Student: The target is a PaeR7I family type II restriction endonuclease from Rhodanobacter, possibly just one domain of it, and the binder is a 67-residue minibinder.
Target sequence: MLVVHEKRLLGVFEFKSQVGSFGNNFNNRSEEVIGSAADLWVAHHHGAYGGLPRSRSEVREYSSALLNPVIQSDPRPPFLAWLMLLEECDASMRSVRCDEPHFPVFEEFRDASYARRYQILCERLVERQLYSAAALELTPTGKDTHRALSKATSLRNMFSEFAGRILAAVQGA
Starting binder: DDLLEIININDGKISVFYIDLDEVRELLDDDDDDDEAYELLIDAMFRAFDRFFRDIIDDDDDDDDDD

The two are predicted to dock like this:
């Protein structure tokens, strides 16, 4: 999701969801989110003239062609946001012993649920300044609702921080 | 007039949602508390997100082909 004001890219929101298959997909999601941040920073550094990549295989072909004429370069980096919508069920919420087939596995991931691991991932993405905000929202099975696991990784906190960016754009002209 | 453009790309489709910032500017000019402007923008972002929420959840099957 792109947010544009006065032909300038204010924000890039990447929304991901996961239903089942939590173990293998956690590593894939972690690698993907880091790669997406790197590409967005490289594109910003080169003064990208159009849509930034969101999904490299699917969105790049169409978004760049459609957005190039409407988005101007901006020396100010966009607000980068990443949201995980994680199925809330026994498999995602129960403690999971960490097998360490690969180094590095963070110590705080040991015996953590996949929900807790995604929460830690969100915290690390912001702490290391890869993203402006990262959120985890739980989606209970069979419902079209979502809830935060904590305030710090909530969608509301992400939108509160982005609202500050919008206000700065409105006042700063 | 003063518009925030929210552009969502889903399965090759482009959807655009607009937020009018005129009310936000009025709140800031009327010496009102910035908290009202923040809440208005947060609520606008949730409305935009809720517009696309079902589509995001339905796309969670995109991992089935790679595993």
């Amino acid at each position: 999701m792109l947010v544009v004001h006065e032909k300038r890219l204010l924000g890039v929101f990447e929304f991901k969801s996961q239903v089942g298959s939590f173990g293998n997909n956690f590593n894939n999601r972690s690698e993907e989110v880091i790669g997406s941040a790197a590409d967005l920073w490289v594109a910003h550094h080169h003064g990208a003239y159009g849509g930034l990549p969101r999904s490299r295989s699917e969105v790049r072909e169409y978004s760049s062609a459609l957005l190039n004429p409407v988005i101007q370069s901006d020396p100010r980096p966009p607000f980068l946001a990443w949201l995980m919508l994680l199925e809330e069920c026994d498999a995602s919420m129960r403690s999971v012993r960490c097998d360490e087939p690969h180094f590095p596995v963070f110590e705080e991931f040991r015996d953590a649920s996949y929900a807790r691991r995604y929460q830690i991932l969100c915290e690390r993405l912001v702490e290391r300044q890869l993203y402006s905000a990262a959120a985890l929202e739980l989606t209970p099975t069979g419902k079209d609702t979502h809830r935060a696991l904590s305030k710090a990784t909530s969608l509301r906190n992400m939108f509160s921080e982005f609202a500050g960016r919008i206000l700065a754009a409105v006042q700063g002209a | 007039d003063d518009l925030l453009e929210i552009i969502n790309i889903n399965d090759g489709k482009i959807s655009v949602f607009y937020i009018d910032l005129d009310e936000v500017r009025e709140l800031l000019d009327d010496d009102d508390d910035d908290d009202e402007a923040y809440e208005l923008l947060i609520d606008a972002m949730f409305r935009a997100f809720d517009r696309f929420f079902r589509d995001i959840i339905d796309d969670d099957d995109d991992d089935d082909d790679d595993d």
What does the target offer?

Tutor: Enzymes of this type cut DNA at specific sequences. The site here has a greasy helix face (F159, F162, A163, I166, L167) with R156 and Q171 near it. Beside that lie the edge strand M1 to H5, a patch around F15, S17, L83 and L85, and a loop from K143 to H146. The binder lays its first strand along the target's edge strand and its second helix across the greasy face.

Student: How is each mutation judged?

Tutor: By computation alone: the structures are modelled, and so is the verdict on whether binding improves, suffers or holds steady. Nothing is measured. A round's mutations join the baseline only if the set is predicted to beat it.

Student: Round 1 tries I6L, M45R, F49M and I57V. What did the old residues do?

Tutor: On the first strand, I6 sits against target M1 and V3. On the second helix, M45 nestles among target F13, F159 and F162, F49 spans F15, L83, L85, H146, L155 and F159, and I57 grazes S17 and L85. The set is predicted to destabilize the complex severely, so the baseline stays. The model can't place this variant reliably, so there are no new contacts to read. One plausible cause is R45, a charge put among aromatic rings, but four mutations came together.

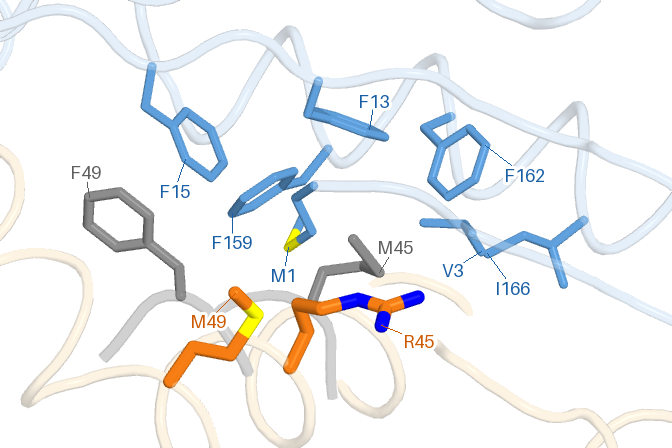
Close-up of M45R and F49M laid onto the earlier design's pose, with the old side chains gray, the new ones orange and target residues including F13, F15, F159 and F162 blue. Each close-up shows one of several predicted models, with close polar atoms joined by dashes; the text follows the consensus of the predictions, so the two can differ.

Student: Round 2 is L3V, L4Y, L28I and I57T. L4 touches target V3, H5 and I166, and L28 on the first helix touches L167 and Q171. L3 and I57 make only slight contacts. What happens?

Tutor: By the model, this set is far less likely to bind, and the baseline holds. The binder shifts in its pose. Y4 now meets target L10 and I166, I28 keeps only Q171, and D2 loses its hydrogen bond to H5. Tyrosine's extra bulk at position 4 may contribute, though nothing isolates it.

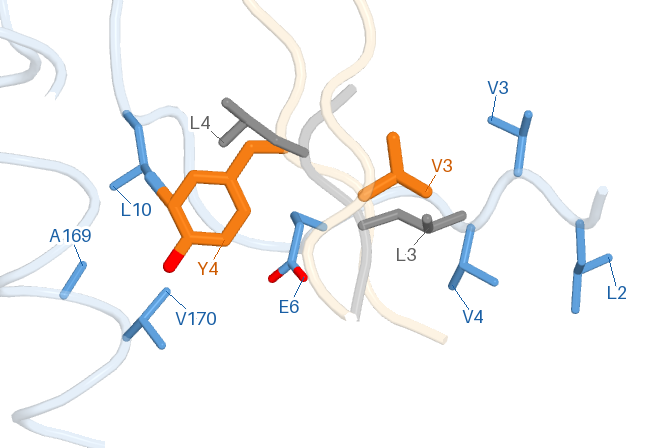
Close-up of L3V and L4Y near target residues V3, V4, L10 and V170.

Student: Round 3 pairs R25K with F46I. R25 hydrogen-bonds to the backbone of target V170 and rests on it, while F46 covers L155, R156 and F159.

Tutor: The variant scores about level with the baseline in the predictions, so neither mutation is kept. K25 still touches V170 but loses the hydrogen bond, and I46 lets go of L155. Isoleucine is still greasy, which may be why the swap is tolerated.

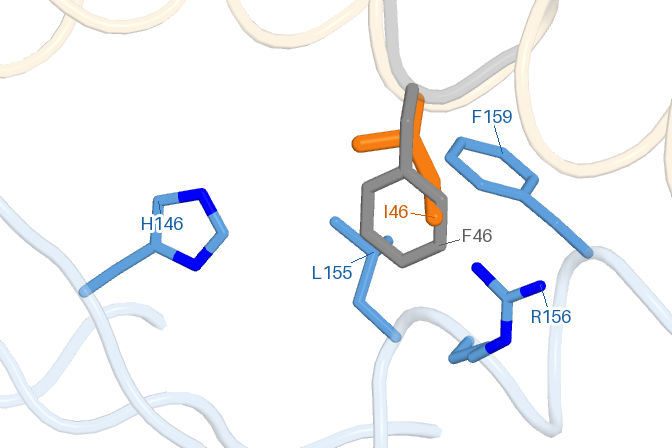
Close-up of F46I beside target residues L155, R156 and F159.

Student: Round 4 has M45L, in the pocket of F13, F159 and F162, and D67N, at the tail near target N28.

Tutor: Predicted binding barely moves, and the baseline stands. L45 gives up F13 and gains I166, while N67 has no steady contact. One greasy side chain replacing another of similar size probably explains the small effect.

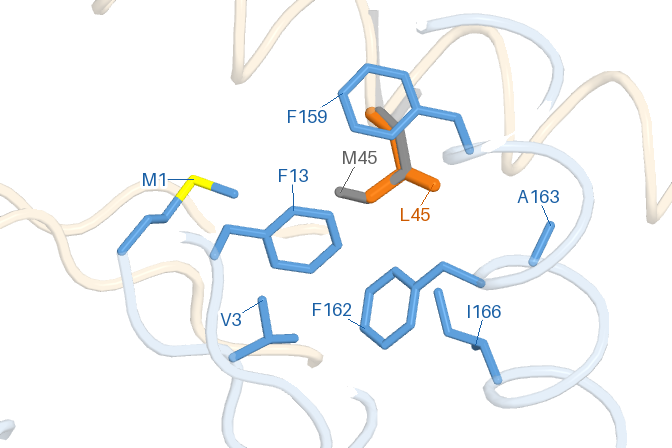
Close-up of M45L among target residues F13, F159, F162 and I166.

Student: Round 5 combines N8I, M45F, I57R and D60A. N8 only grazes target M1, and D60 lies against S17 and V19. Does this set do anything?

Tutor: The model calls it roughly a tie, so the baseline is unchanged. I8 settles on M1, F45 trades F13 for A163, A60 stays near S17 and V19, and R57 forms a salt bridge with target D144. Elsewhere, R25 loses its hydrogen bond to V170 and I6 loses V3. Gains and losses may cancel.

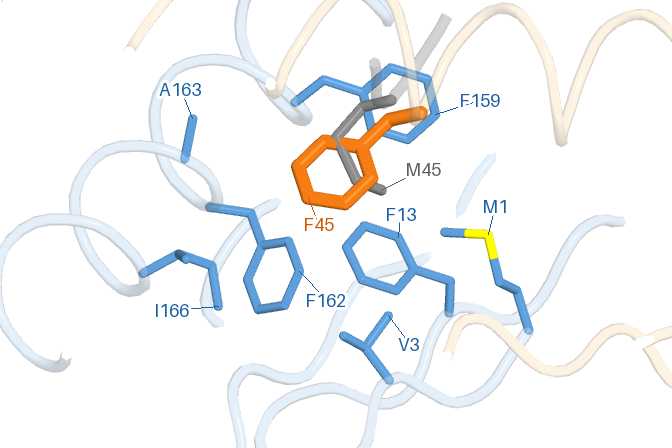
Close-up of M45F among target residues F13, F159, F162 and A163.

Student: Round 6 is E39K with F49Y. E39 forms a salt bridge with target R156, so this reverses a charge.

Tutor: Even so, the pair is predicted to bind about as well as the baseline, which stays. K39 has no steady contact, as expected when two positive charges face each other. Y49 keeps F15, L83, L155 and F159 but loses L85 and H146. The contacts alone don't show why so little changes.

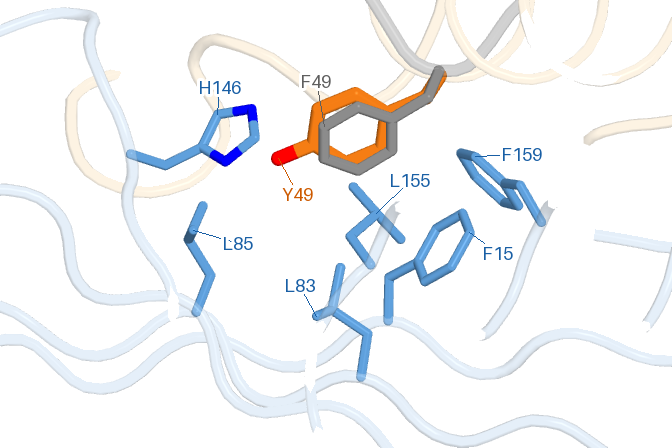
Close-up of F49Y near target residues F15, L83, L85, H146 and F159.

Student: Round 7 puts a charge at another position with F46E, alongside D67N. F46 is the residue over L155, R156 and F159.

Tutor: Again the computed result is near parity, and nothing is carried forward. E46 still touches F159 and makes a salt bridge with target R156. That attraction may repay the lost greasy contact.

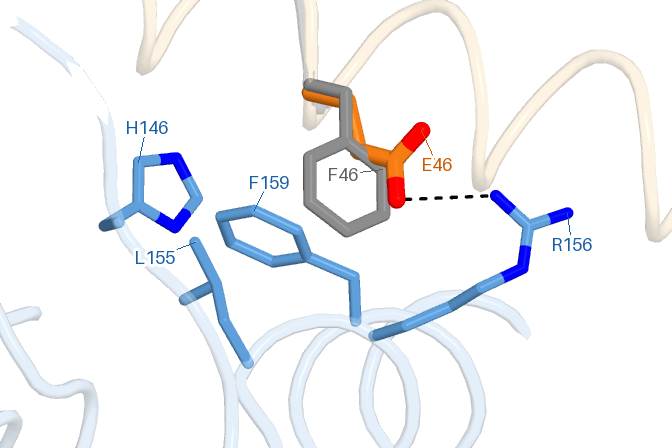
Close-up of F46E beside target residues L155, R156 and F159.

Student: Round 8 returns to F49Y, now with E39Q in place of the lysine.

Tutor: This one also scores close to the baseline by the model, and the baseline remains. Q39 swaps the salt bridge with R156 for a hydrogen bond, and Y49 touches the same target residues as it did in round 6. Glutamine is polar enough to keep a link to R156, which fits a small effect.

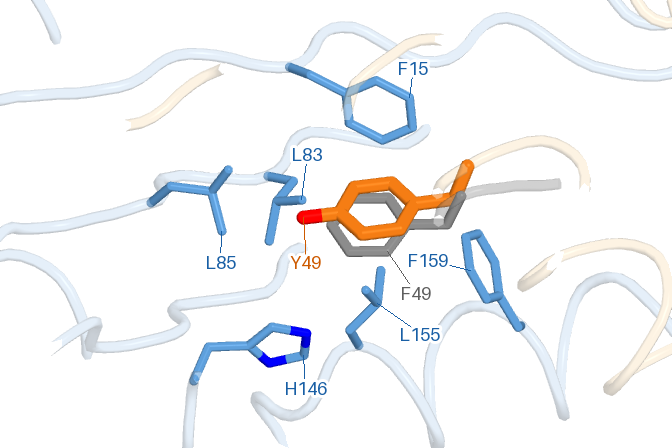
Close-up of F49Y near target residues F15, L83, L155 and F159.

Student: Round 9 changes L4F, R25Q, F49I and I56L. I56 sits on target F15 and L85, and the other three old residues are familiar.

Tutor: The complex is predicted to be strongly destabilized, and the baseline stays. The pose shifts: F4 reaches L10 and V170, Q25 only brushes V170, I49 keeps F15 and F159 but loses the rest of its patch, and L56 moves to S17 and L85. Isoleucine covers less surface than phenylalanine, which may matter at 49, but the cause can't be pinned to one mutation.

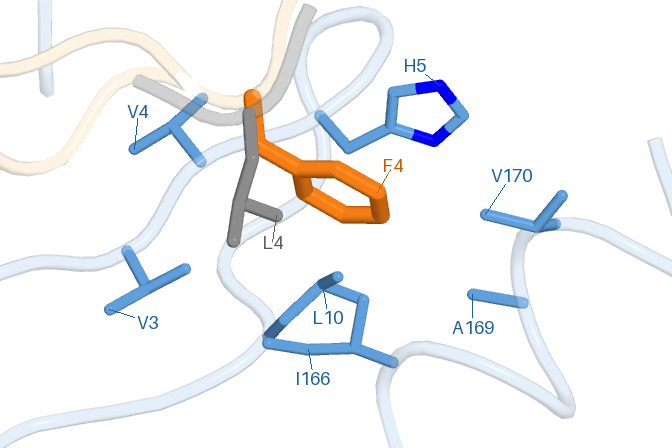
Close-up of L4F near target residues H5, L10, I166 and V170.

Student: Round 10 is I14N, I42V, F53K and D62E. I14 touches target L66, I42 touches F159 and S160, F53 covers L85, T139, D144 and H146, and D62 touches nothing steadily.

Tutor: The model sees no real difference, so the baseline continues. N14 loses L66, V42 keeps both its contacts, and E62 adds none. K53 gives up the greasy and aromatic contacts for a salt bridge with target D144, and that opposite charge may offset the loss.

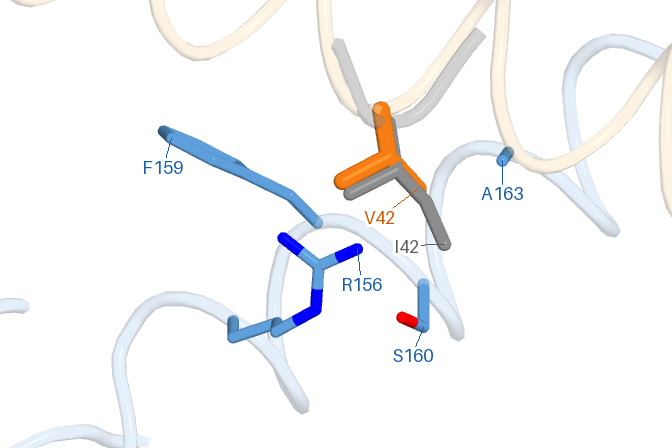
Close-up of I42V near target residues F159, S160 and A163.

Student: Round 11 has M45F again, this time with F52W. F52 touches only target M1.

Tutor: This pair is predicted to stabilize the complex, so both mutations enter the baseline. F45 rests on F159, F162 and A163, and W52 now covers F15, K16, S17 and L85. M45F was also in round 5's tie, so the larger tryptophan surface is a likely contributor, though F52W was never tried alone.

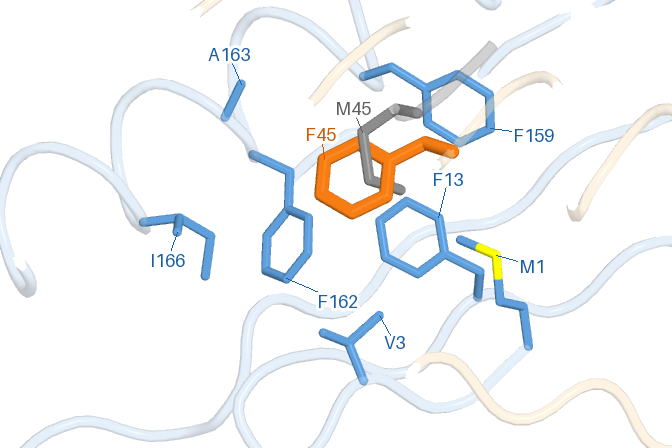
Close-up of M45F among target residues F13, F159, F162 and A163.

Student: From that new baseline, round 12 makes L4F, I9V, D50I and F53Y. I9 touches target V59, D50 skims H146, and F53 now also reaches T145.

Tutor: By the model, this set is much less likely to bind, and the baseline stays. F4 trades V3 for L10, while V9 and I50 have no steady contact. Y53 loses T145 and H146 but hydrogen-bonds to the backbone of K143. These contacts don't account for so large a drop.

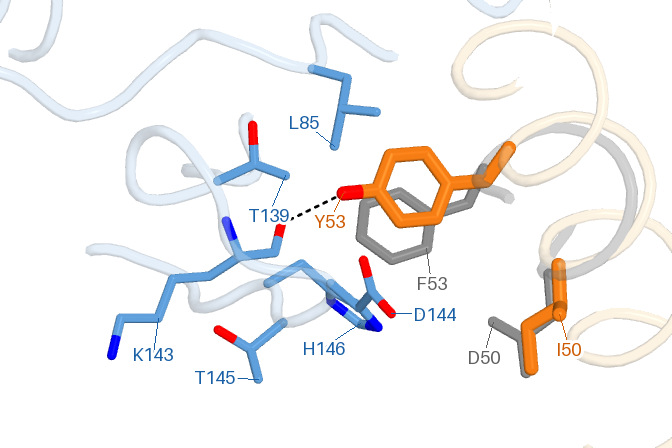
Close-up of D50I and F53Y near target residues L85, K143, D144 and H146.

Student: Round 13 tries I6W, L28I, L41Y and F46R. L41 lies on target A163, I166 and L167.

Tutor: The prediction is a large loss, leaving the baseline in place. The modelled pose is too uncertain to read contacts from. R46 would bring a positive charge near target R156, which may hurt, but the bulky W6 and Y41 are equally possible causes.

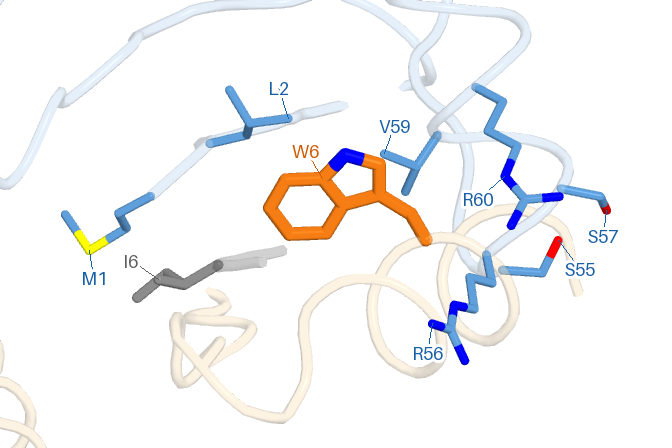
Close-up of I6W laid onto the earlier design's pose, near target residues M1, L2, V59 and R60.

Student: Round 14 is I7F, L28K, L41K and F53Y. I7 pairs backbone to backbone with target L2.

Tutor: It falls far below the baseline in the predictions, and none of it is kept. Once more the pose is unreliable. Burying K41's charge against A163, I166 and L167 is a plausible problem, though unproven in a set of four.

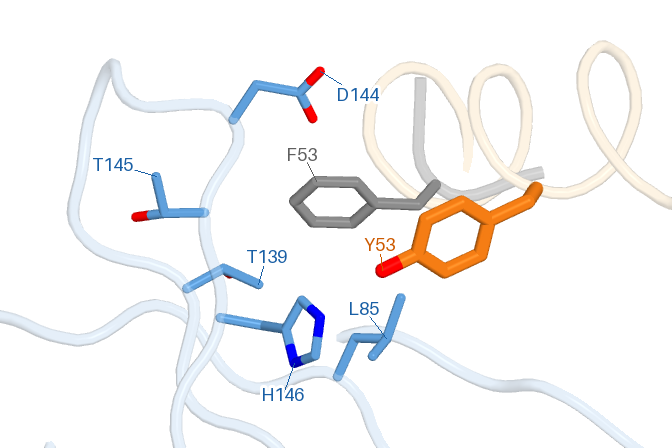
Close-up of F53Y near target residues L85, T139, D144 and H146.

Student: Round 15 has N8I, L41M, I42T and W52T, so it removes the tryptophan.

Tutor: The set is predicted to destabilize the complex, though less drastically than the last one, and the baseline holds. I8 gains M1, M41 keeps L41's contacts, and T42 loses S160. T52 keeps only F15, and E39's salt bridge with R156 goes too. Threonine is much smaller than tryptophan, so lost coverage at 52 is a reasonable suspect.

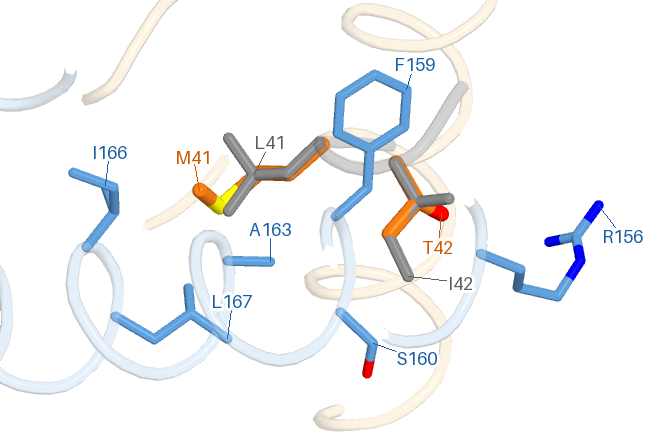
Close-up of L41M and I42T near target residues F159, S160, A163 and I166.

Student: Round 16 is D2E, I14V, L21Q and D65S. D2 hydrogen-bonds to target H5 while sitting near the like-charged E6, and L21 touches H5 and V170. I14 and D65 have no steady contact.

Tutor: The model rates this far worse, and the baseline stays. E2 loses H5 altogether, Q21 adds a hydrogen bond to H5, V14 touches L66, and S65 touches nothing. Polar Q21 may suit its greasy neighbor V170 poorly, but the contacts don't explain the size of the drop.

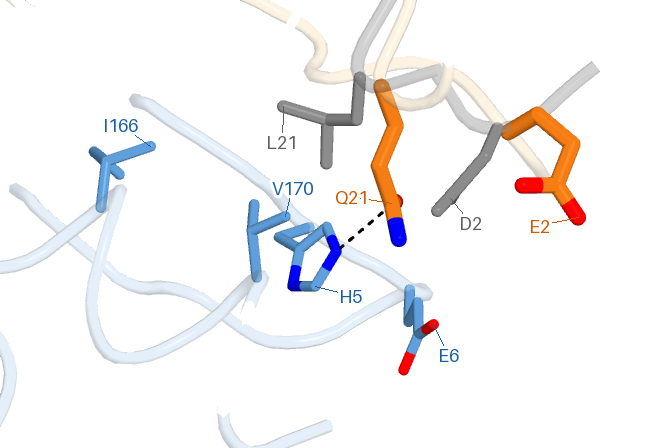
Close-up of D2E and L21Q near target residues H5, E6, I166 and V170.

Student: Round 17 combines I7F, N8I, D29A and D62R. D29 and D62 have no steady contacts.

Tutor: This variant scores above the baseline in the predictions, and all four mutations are carried forward. F7 keeps its backbone pairing with L2 and adds side-chain contact with L2 and V4. I8 rests on M1, R62 reaches V19 and T139, and A29 stays out of contact. More greasy surface along the edge strand probably helps, but the credit is shared.

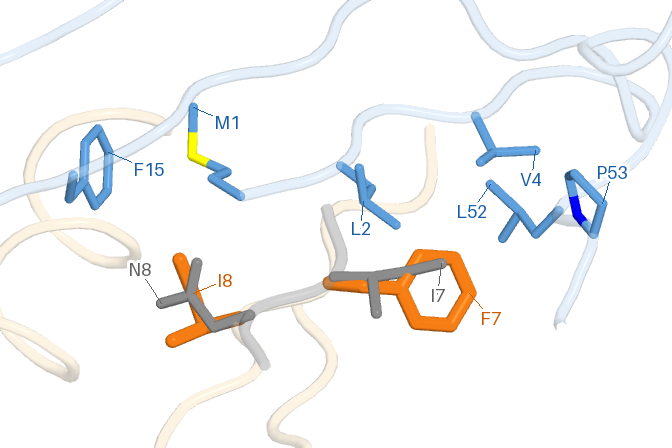
Close-up of I7F and N8I against target residues M1, L2 and V4.

Student: On that baseline, round 18 tries I9N and L28R. I9 now touches target L2, and L28 touches L167 and Q171.

Tutor: Predicted binding is essentially unchanged, so the baseline stays. N9 loses L2 and only grazes E61. R28 keeps L167 and Q171 and hydrogen-bonds to Q171 and to the backbone of L167. Those polar links may balance what N9 gives up.

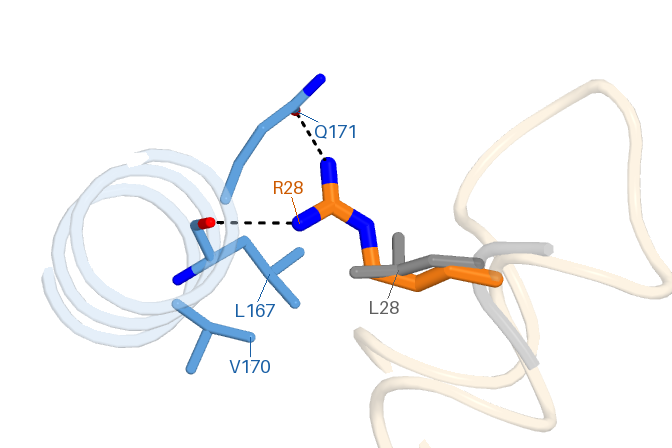
Close-up of L28R near target residues L167, V170 and Q171.

Student: Round 19 keeps L28R but pairs it with I6L.

Tutor: The model puts it level with the baseline, which isn't replaced. L6 touches M1 and V3 just as I6 did. R28 holds L167, with a hydrogen bond to its backbone, but loses Q171. Leucine and isoleucine are close in size and greasiness, which fits a small effect.

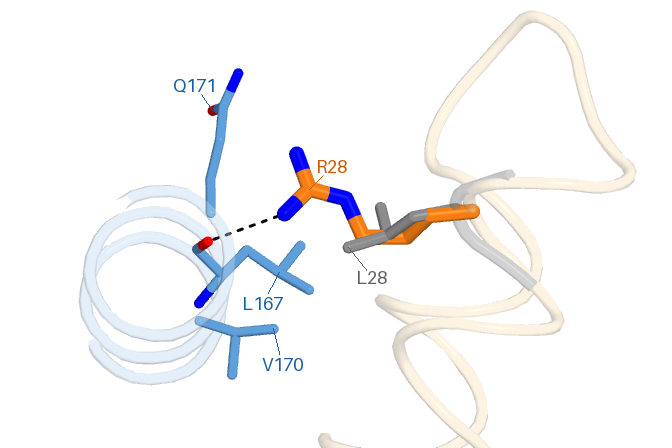
Close-up of L28R near target residues L167, V170 and Q171.

Student: So which design ends up best?

Tutor: The one from round 17, carrying M45F, F52W, I7F, N8I, D29A and D62R. It is predicted to bind far better than the start.
Final binder: DDLLEIFIINDGKISVFYIDLDEVRELLADDDDDDEAYELLIDAFFRAFDRWFRDIIDDDDRDDDDD

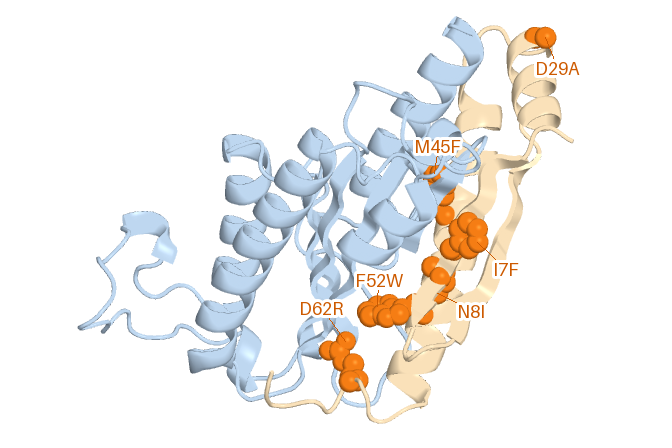
The whole final complex, with the target pale blue, the binder pale orange and the side chains that differ from the start as orange spheres.

Student: What does this target want from a binder?

Tutor: The predictions favor a greasy second helix against the target's helix face: L41, I42 and F45, with F49 reaching toward F15 and L83. Position 45 accepts leucine or phenylalanine, while the one set with arginine there fared badly. Position 49 tolerates tyrosine, but both sets with a smaller, non-aromatic residue did poorly. At 52, a broad tryptophan over F15 to S17 and L85 looks useful.

On the first strand, greasy residues at 6, 7 and 8 suit M1 to V4, though I7F and N8I also appeared in sets that lost. Leucine at 4 seems worth keeping, since every set that replaced it with an aromatic did far worse, always in company.

The rim is more forgiving. Near R156, position 46 accepts phenylalanine, isoleucine or glutamate, and E39's salt bridge looks dispensable. Near D144, a positive charge at 53 or 57 is tolerated. At 28, arginine is neutral, while the sets with isoleucine or lysine failed.

What to avoid, with the doubt that shared rounds leave, is charge buried at 41 or 45 and lost bulk at 49 or 52.